Designing a minibinder against the protein component of ribonuclease P

A protein surface crowded with lysine and arginine poses a chemical problem. Its charged groups are well solvated, so a binder must make up for the water it displaces while also fitting the nonpolar side chains that lie among them. The target here, the protein component of ribonuclease P from Spirochaetota, presents such a mixture across helices, strands and loops.

The target sequence is: MVKLKRIQNKNTILQLLSKSSIFRGKKYRIHFKKGEEDFSYAISVSKHLGNAVKRNREKRWVRSIFYKYRFDINSGANVFIIIKQAGGLYTEAENEIFGFIKENFK

The starting binder, a helical protein of 72 residues, is: MSEKSKRMVAEKRRELMAALEALQREARANPKDPSLRERLAKILIKYYIYLDEQMQDELNAFSEEFIAAIAQ

Predicted structure:
Amino acid sequence: MVKLKRIQNKNTILQLLSKSSIFRGKKYRIHFKKGEEDFSYAISVSKHLGNAVKRNREKRWVRSIFYKYRFDINSGANVFIIIKQAGGLYTEAENEIFGFIKENFK
Amino acid sequence: MSEKSKRMVAEKRRELMAALEALQREARANPKDPSLRERLAKILIKYYIYLDEQMQDELNAFSEEFIAAIAQ
């Protein structure tokens, strides 16, 4: 099991936003680059999707889903998640992120 | 999205374009300036959330080329 961590520096985010693999889902755009010891992630919400309360709820969904499936994450990476669509069903969000994990980290 | 939010997004996109243009001018004038990477990083972090997916793809490509060019 790899450790779940937060991305701590801007240069890592720059690398992800300039050169990385991209998972293109309906709700999420996920930049990722494999080859790390841990699974480190950061979450961003498009500004137009709502107020701070709504944006924090969206971030909480992502964090909860990664935690739920943490034992399915078998290799490390740097991962930057952009939430591009608010609302919808939690189960659809869950299926999309699990699909990302299954395709790339099993 | 409200009209106020639409105006804010448009303003942020204009700010981004101006910042990228200024950065490109500085890179042409002084391509070895060690601050160029940090300035690009700050621009991306600040403005990425105001872009649609096509604009994000374009900015990614620009950023990759910019970094490659100044690394020489």

All structures here are computer models, and each effect on binding is a prediction drawn from a modelled interface, with nothing measured. Every mutant is made from the best design so far, called the template, and compared with it. Substitutions are always in the binder.

What happens when Ser63, in the binder's third helix, changes to Tyr? The mutant ranks far lower, and the template is kept. Ser63 rests against the target's Ser18, whereas with tyrosine the complex cannot be modelled reliably. A large ring may not fit where the serine approaches so closely, but there are no dependable new contacts to confirm this.

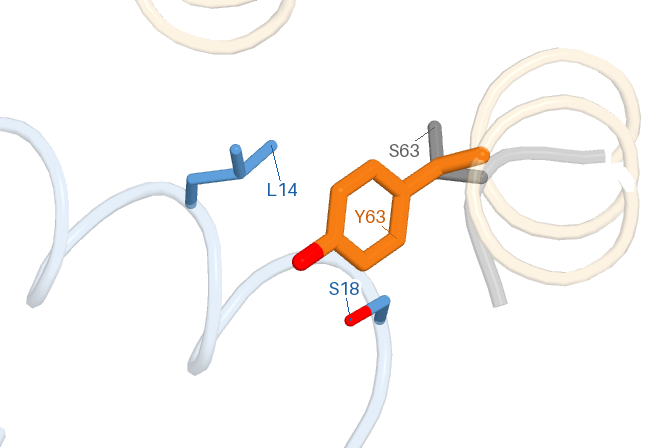
Ser63 to Tyr beside target Leu14 and Ser18, with the old side chain in gray, the new one in orange and the target's residues in blue. In every panel, a dashed line is a polar contact in that particular model; the text goes by what most predictions agree on, which may be fewer bonds.

How does Asn60 to Asp, in the same helix, fare? It gives a predicted gain and becomes the template. The asparagine only grazes the target's Leu17, Ser18, Ile22, Arg29 and His31. Aspartate is nearly the same size but negatively charged, and it forms a salt bridge with Arg29. The gain plausibly comes from giving a loosely engaged position a definite polar partner.

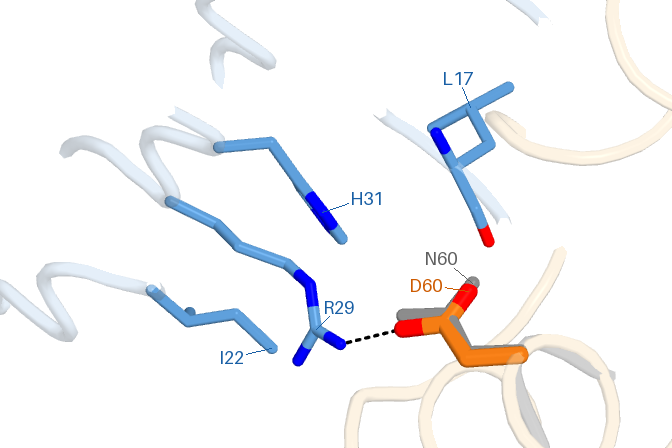
Asn60 to Asp, shown with target Leu17, Ile22, Arg29 and His31.

What is the effect of Ile49 to Pro, near the end of the second helix? The predicted effect is strongly positive, and the proline is carried forward. Ile49 lies against the target's Ser46, and proline touches both Ser46 and Val45. Elsewhere, binder Met8 now meets target Lys47, and binder Ala41 and Lys42 meet target Lys10. Proline restricts the backbone, so these scattered additions suggest a local shape that seats the whole binder better.

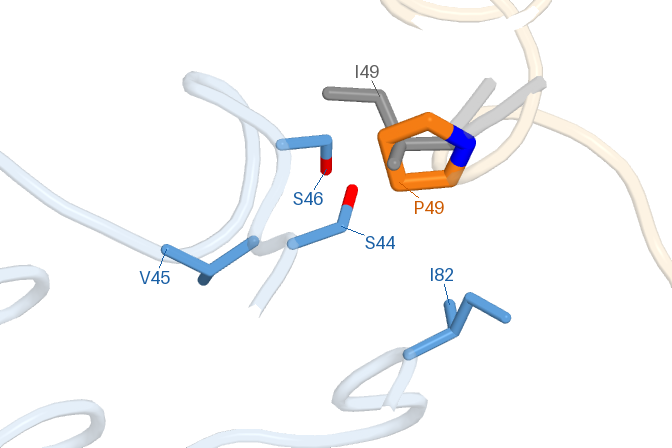
Ile49 to Pro, shown with target Ser44, Val45, Ser46 and Ile82.

What follows from reversing a charge in the third helix, Glu64 to Arg? This mutant ranks higher and takes over as the template. Glu64 contacts the target's Ser18 and makes a salt bridge with its Lys19. Arginine gives up the bridge, keeps the Ser18 contact and hydrogen-bonds to that residue's backbone, while the backbone of binder Pro49 gains a hydrogen bond to target Ser46. The bridge to a loop lysine seems to be worth little, perhaps because water competes well for both charges.

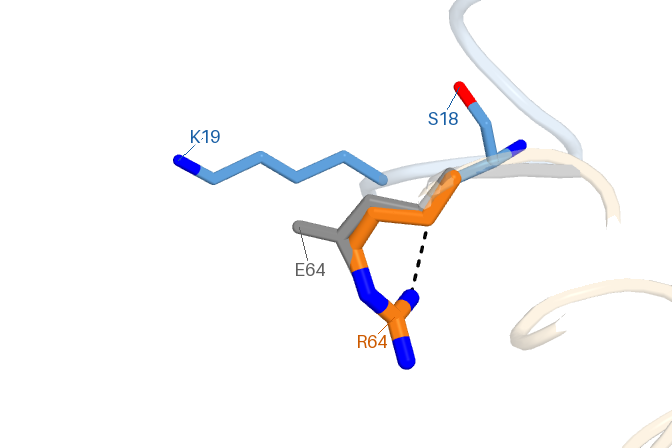
Glu64 to Arg, shown with target Ser18 and Lys19.

How does the first helix respond to Ser5 to Leu? The result is a predicted loss, so the serine stays. Ser5 hydrogen-bonds to the backbone of the target's His48. Leucine can only lean against that histidine, and binder Met8 loses its contact with target Lys47. The larger side chain may hold the first helix slightly away from the target.

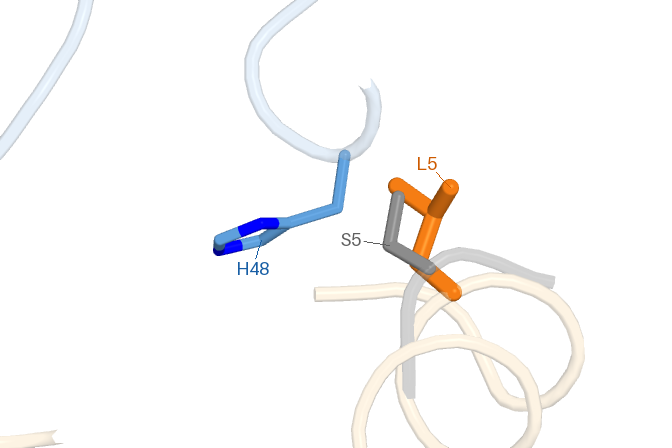
Ser5 to Leu, shown with target His48.

What do Tyr48 to Leu, in the second helix, and Ile67 to Thr, in the third, do together? They produce a large predicted loss and are discarded. Tyr48 lies against the target's Leu17 and Ile82 and hydrogen-bonds to its Arg29 and His31, while Ile67 covers target Leu14. The mutant yields no trustworthy binding arrangement. Leucine lacks the ring and hydroxyl, and threonine offers less nonpolar surface, so either substitution or both could be responsible.

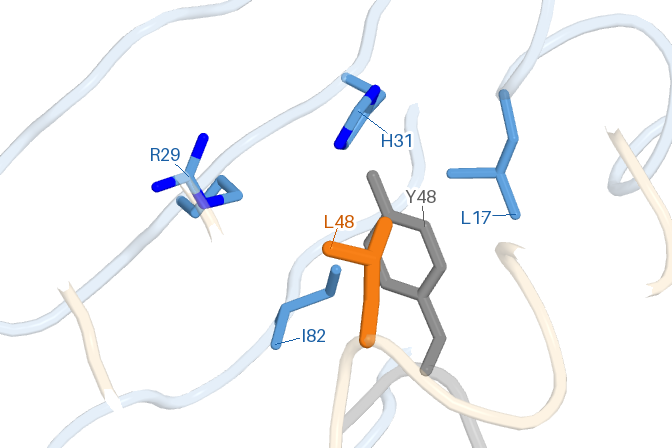
Tyr48 to Leu, shown with target Leu17, Arg29, His31 and Ile82.

Where does Ala41 to Ile, in the second helix, leave the design? It ranks far lower, and the alanine is retained. Ala41 sits against the target's Lys10 and Leu14. Isoleucine keeps those contacts and reaches Asn11 too, but binder Lys42 leaves Lys10, and binder Tyr50 loses its hydrogen bond to the backbone of target Lys47. A branched side chain probably acts as a wedge between closely packed helices, adding contact locally at the expense of the wider fit.

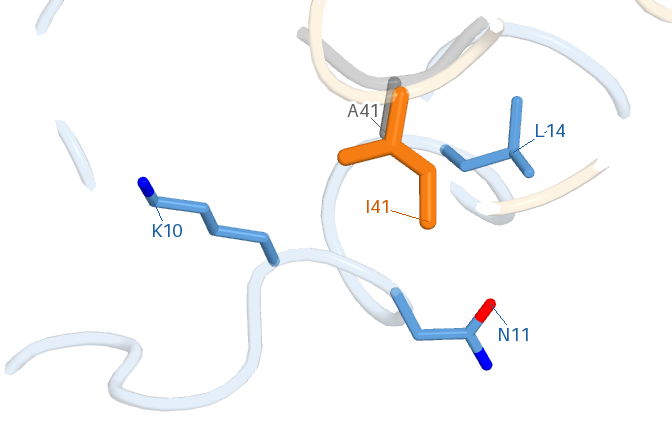
Ala41 to Ile, shown with target Lys10, Asn11 and Leu14.

What comes of Glu53 to Phe, early in the third helix? The predicted effect is strongly negative, and the template stands. Glu53 forms salt bridges with the target's Arg29 and Lys84 and also rests against that lysine. With phenylalanine, no reliable complex emerges. The substitution both removes a charge and puts a bulky nonpolar ring among basic side chains, and this mutant alone cannot separate the two effects.

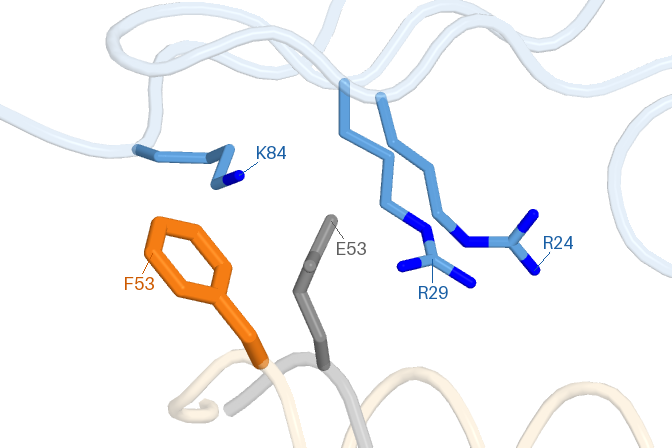
Glu53 to Phe, shown with target Arg24, Arg29 and Lys84.

How does Tyr50 to Arg, at the end of the second helix, compare? It ranks far below the template and is dropped. Tyr50 lies against the target's Ser46 and His48 and hydrogen-bonds to the backbone of its Lys47. The arginine mutant cannot be placed on the target with confidence. Arginine can donate hydrogen bonds, but it likely makes a poor replacement for the ring and brings positive charge to an already basic stretch.

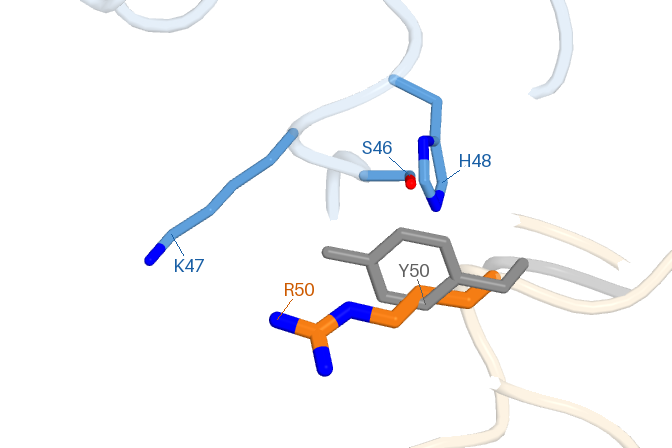
Tyr50 to Arg, shown with target Ser46, Lys47 and His48.

What happens when Ile45 to Tyr is paired with Pro49 to Thr, both in the second helix? A large predicted loss follows, and neither is kept. Tyrosine touches the target's Lys10 and Ile13, as isoleucine does. Threonine contacts target Ser44 and Ser46 in place of Val45 and Ser46, and lacks the backbone hydrogen bond that Pro49 makes to Ser46. The Lys42 contact with target Lys10 and the Tyr50 hydrogen bond to target Lys47 also disappear. Added bulk at 45, a freer backbone at 49, or both may unseat the helix.

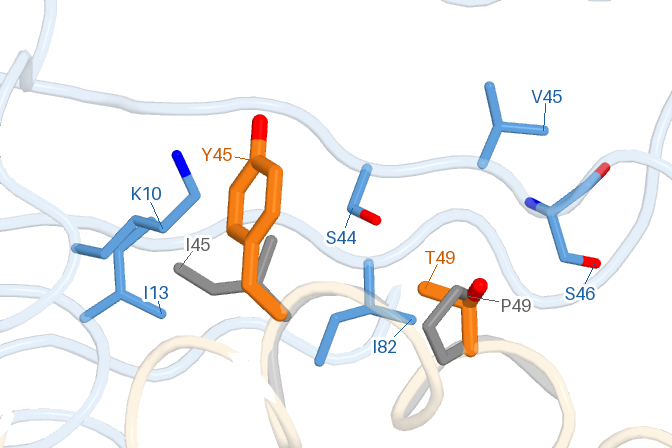
Pro49 to Thr and Ile45 to Tyr, shown with target Lys10, Ile13, Ser44, Val45, Ser46 and Ile82.

What is the combined effect of Ser5 to Ala and Asp60 to Ser? The mutant ranks higher, and both substitutions enter the template. Ala5 gives up the hydrogen bond to the backbone of target His48 and hardly reaches that residue. Ser60 trades aspartate's contact with target Leu17 and salt bridge with target Arg29 for a hydrogen bond to the Leu17 backbone. Binder Tyr48 now rests on target His31, and binder Gln56 and Ser63 gain hydrogen bonds to target Arg29 and Ser18 respectively, though Pro49 leaves target Val45.

Neither substitution can be credited alone. Still, the Ser5 hydrogen bond is dispensable in this setting, which suggests that leucine's problem there is bulk. Position 60 appears to need a polar partner more than it needs a charge.

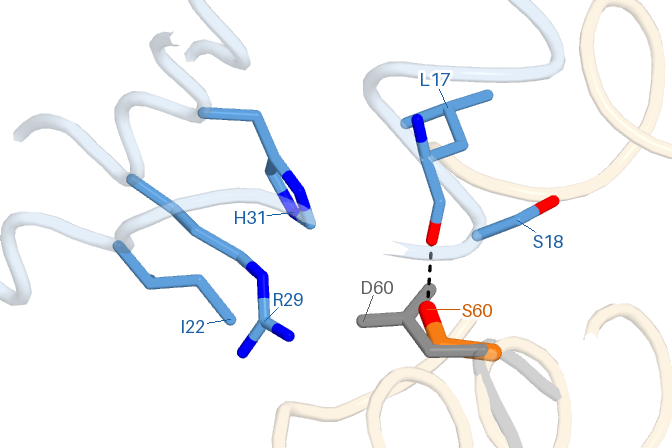
Asp60 to Ser, shown with target Leu17, Ser18, Ile22, Arg29 and His31.

What does Arg64 to Ala do? The ranking is essentially unchanged, and the template keeps its arginine. Alanine still touches the target's Ser18 but loses the hydrogen bond to its backbone and the contact with target Lys19. Binder Glu53 also loses a salt bridge with target Arg24. Since none of this costs much, the earlier gain at position 64 may owe more to removing glutamate than to adding arginine.

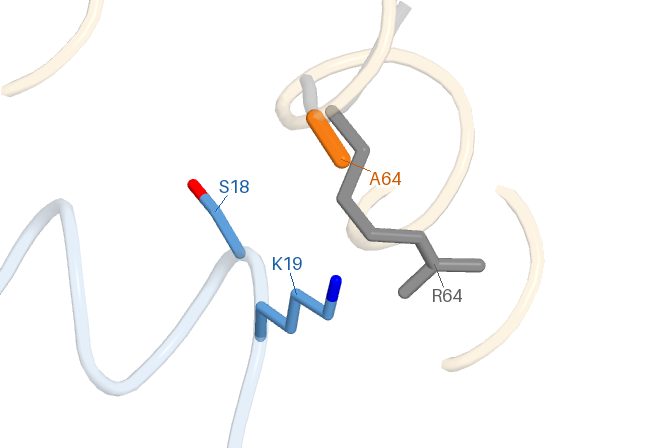
Arg64 to Ala, shown with target Ser18 and Lys19.

How does Ile45 to Ala fare? The predicted effect is negative, so the isoleucine remains. Ile45 lies against the target's Lys10 and Ile13, while alanine makes no consistent contact, and binder Ser63 loses its hydrogen bond to target Ser18. Isoleucine probably supplies useful nonpolar packing against Ile13 and the hydrocarbon part of the lysine, which a methyl group is too short to reach.

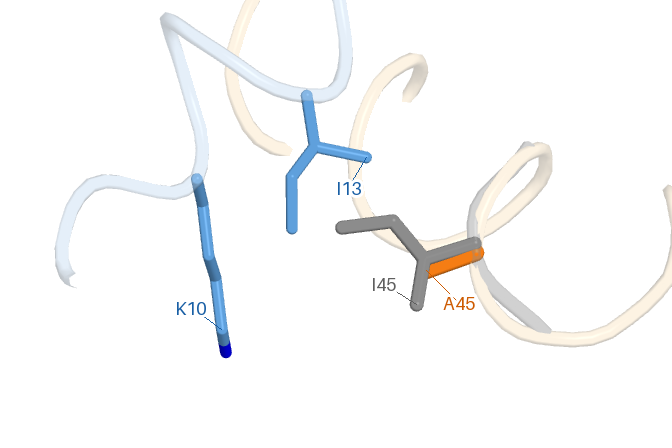
Ile45 to Ala, shown with target Lys10 and Ile13.

What about Lys42 to Leu, in the second helix? It ranks about level with the template and is not adopted. Both side chains lie against the target's Lys10, and the only contact lost is the salt bridge between binder Glu53 and target Arg24. Removing a positive charge next to a lysine might be expected to help, but this contact seems to rely on hydrocarbon surface, which either residue provides.

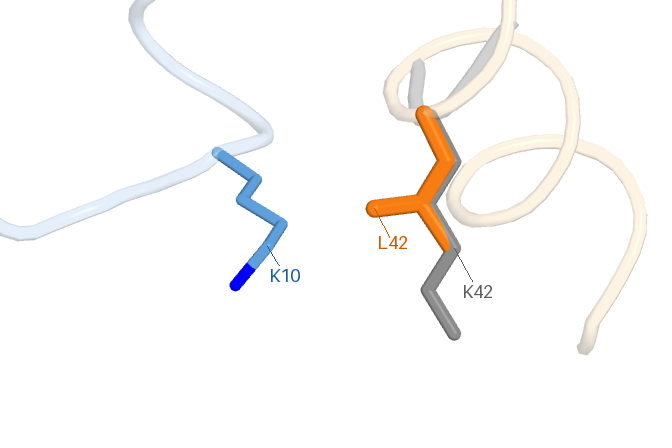
Lys42 to Leu, shown with target Lys10.

What is the result of Tyr48 to Ala on its own? It brings a predicted loss, and the tyrosine is kept. Alanine still touches target Leu17, but the contacts with target His31 and Ile82 and the side-chain hydrogen bonds are gone. The interface rearranges. The binder backbone at Ala48 and Leu51 hydrogen-bonds to target Arg29, Ala5 meets target His48, and Glu53 shifts its packing from target Lys84 to Arg24. Meanwhile, Pro49 loses its hydrogen bond to target Ser46 and Asp57 its salt bridge with Arg29. The new contacts apparently cannot replace a ring that serves nonpolar and polar neighbors at once.

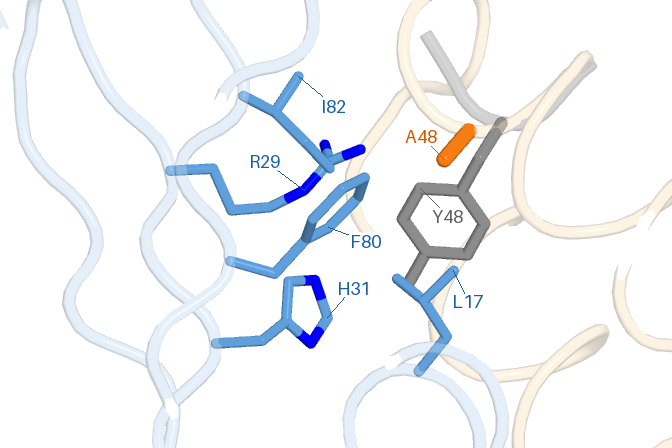
Tyr48 to Ala, shown with target Leu17, Arg29, His31, Phe80 and Ile82.

How does the third helix respond to Gln56 to Met? The mutant ranks far lower and is set aside. Gln56 both lies against the target's Arg29 and hydrogen-bonds to it. Methionine keeps the packing and reaches target Ile82, and binder Leu44 gains contact with target Leu14. However, the hydrogen bonds to Arg29 from both Gln56 and Tyr48 vanish, and binder Met8 and Val9 part from target Lys47 and His48. Covering an arginine while taking away its polar partners is a likely cause of the loss.

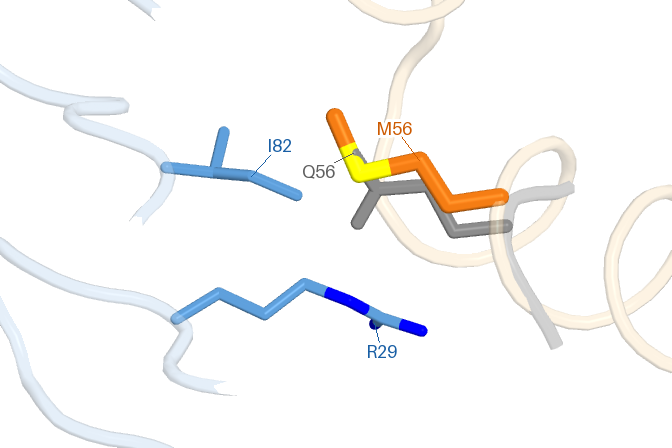
Gln56 to Met, shown with target Arg29 and Ile82.

What do Met1 to Arg, at the binder's amino terminus, and Leu44 to Phe, in the second helix, do together? They give a predicted loss, leaving the template as it is. Met1 only brushes target His48, and arginine finds no lasting partner. Leu44 contacts target Leu17, while phenylalanine spans Leu14 as well. Binder Ser60 gains contact with target Ser18, but Tyr48 loses its hydrogen bond to target His31. The ring may disturb the nearby tyrosine, though the added terminal charge could also contribute.

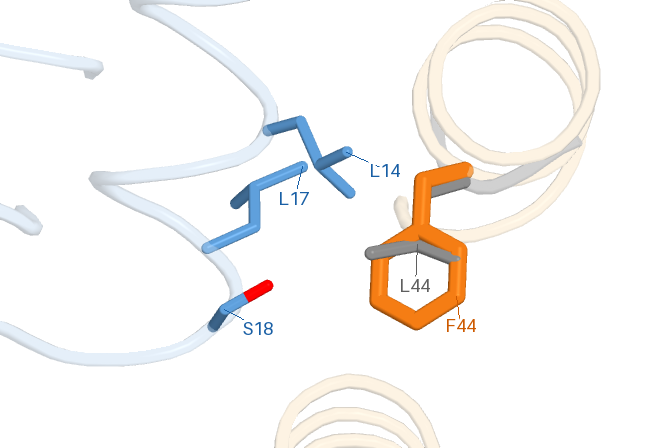
Leu44 to Phe, shown with target Leu14, Leu17 and Ser18.

What does Glu53 to Ala do? The predicted effect is close to neutral, and the glutamate stays. Glu53 forms salt bridges with the target's Arg24, Arg29 and Lys84 and rests against Lys84, whereas alanine only skims Arg29. The contacts do not explain so small an effect, although binder Asp57, which pairs with the same arginines in the template, may compensate. The large loss with phenylalanine therefore probably reflects its bulky ring more than the missing charge.

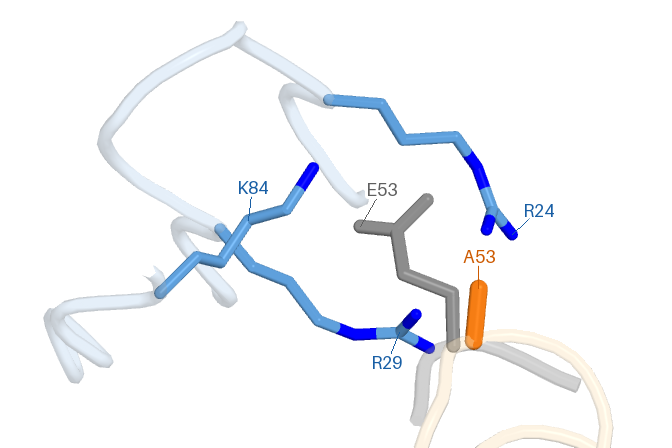
Glu53 to Ala, shown with target Arg24, Arg29 and Lys84.

The best design overall is the template carrying Ser5 to Ala, Ile49 to Pro, Asn60 to Ser and Glu64 to Arg. It ranks far higher than the starting binder, and its interface is modelled with confidence.

Its sequence is: MSEKAKRMVAEKRRELMAALEALQREARANPKDPSLRERLAKILIKYYPYLDEQMQDELSAFSREFIAAIAQ

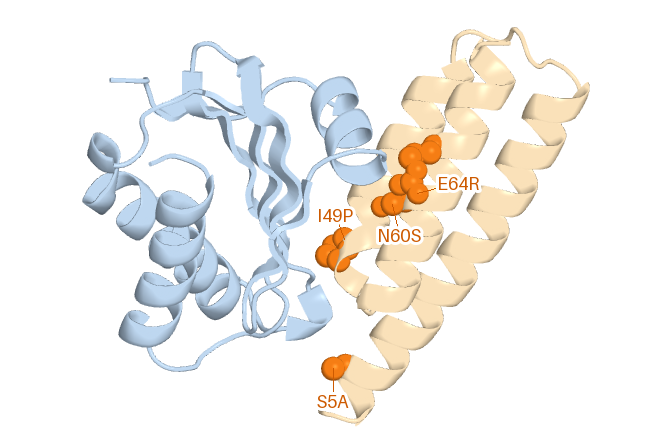
The whole final complex, with the target in pale blue, the binder in pale orange and the side chains that differ from the start as orange spheres.

Against this target, the predictions favor a close-fitting second helix. They prefer a small Ala41 against the target's Lys10 and Leu14, an aliphatic Ile45 against its Lys10 and Ile13, and Pro49 followed by an aromatic Tyr50 along its Ser46 to His48. Binder Tyr48 links the nonpolar Leu17 and Ile82 of the target to its polar Arg29 and His31. Binder Leu40, Leu44 and Ile67 cover target Leu14 and Leu17, though none is tested alone.

In the third helix, the predictions favor a hydrogen-bonding Gln56 beside target Arg29 and small polar residues at binder positions 60 and 63, facing target Leu17 and Ser18. Individual salt bridges count for less than the basic surface suggests: position 53 tolerates alanine, position 64 accepts arginine or alanine, and position 42 takes lysine or leucine. The changes predicted to weaken binding, and so to be avoided, are added bulk at binder positions 5, 41, 53 and 63, trimming Ile45 or Tyr48, putting arginine in place of Tyr50, and exchanging the polar Gln56 for a nonpolar side chain.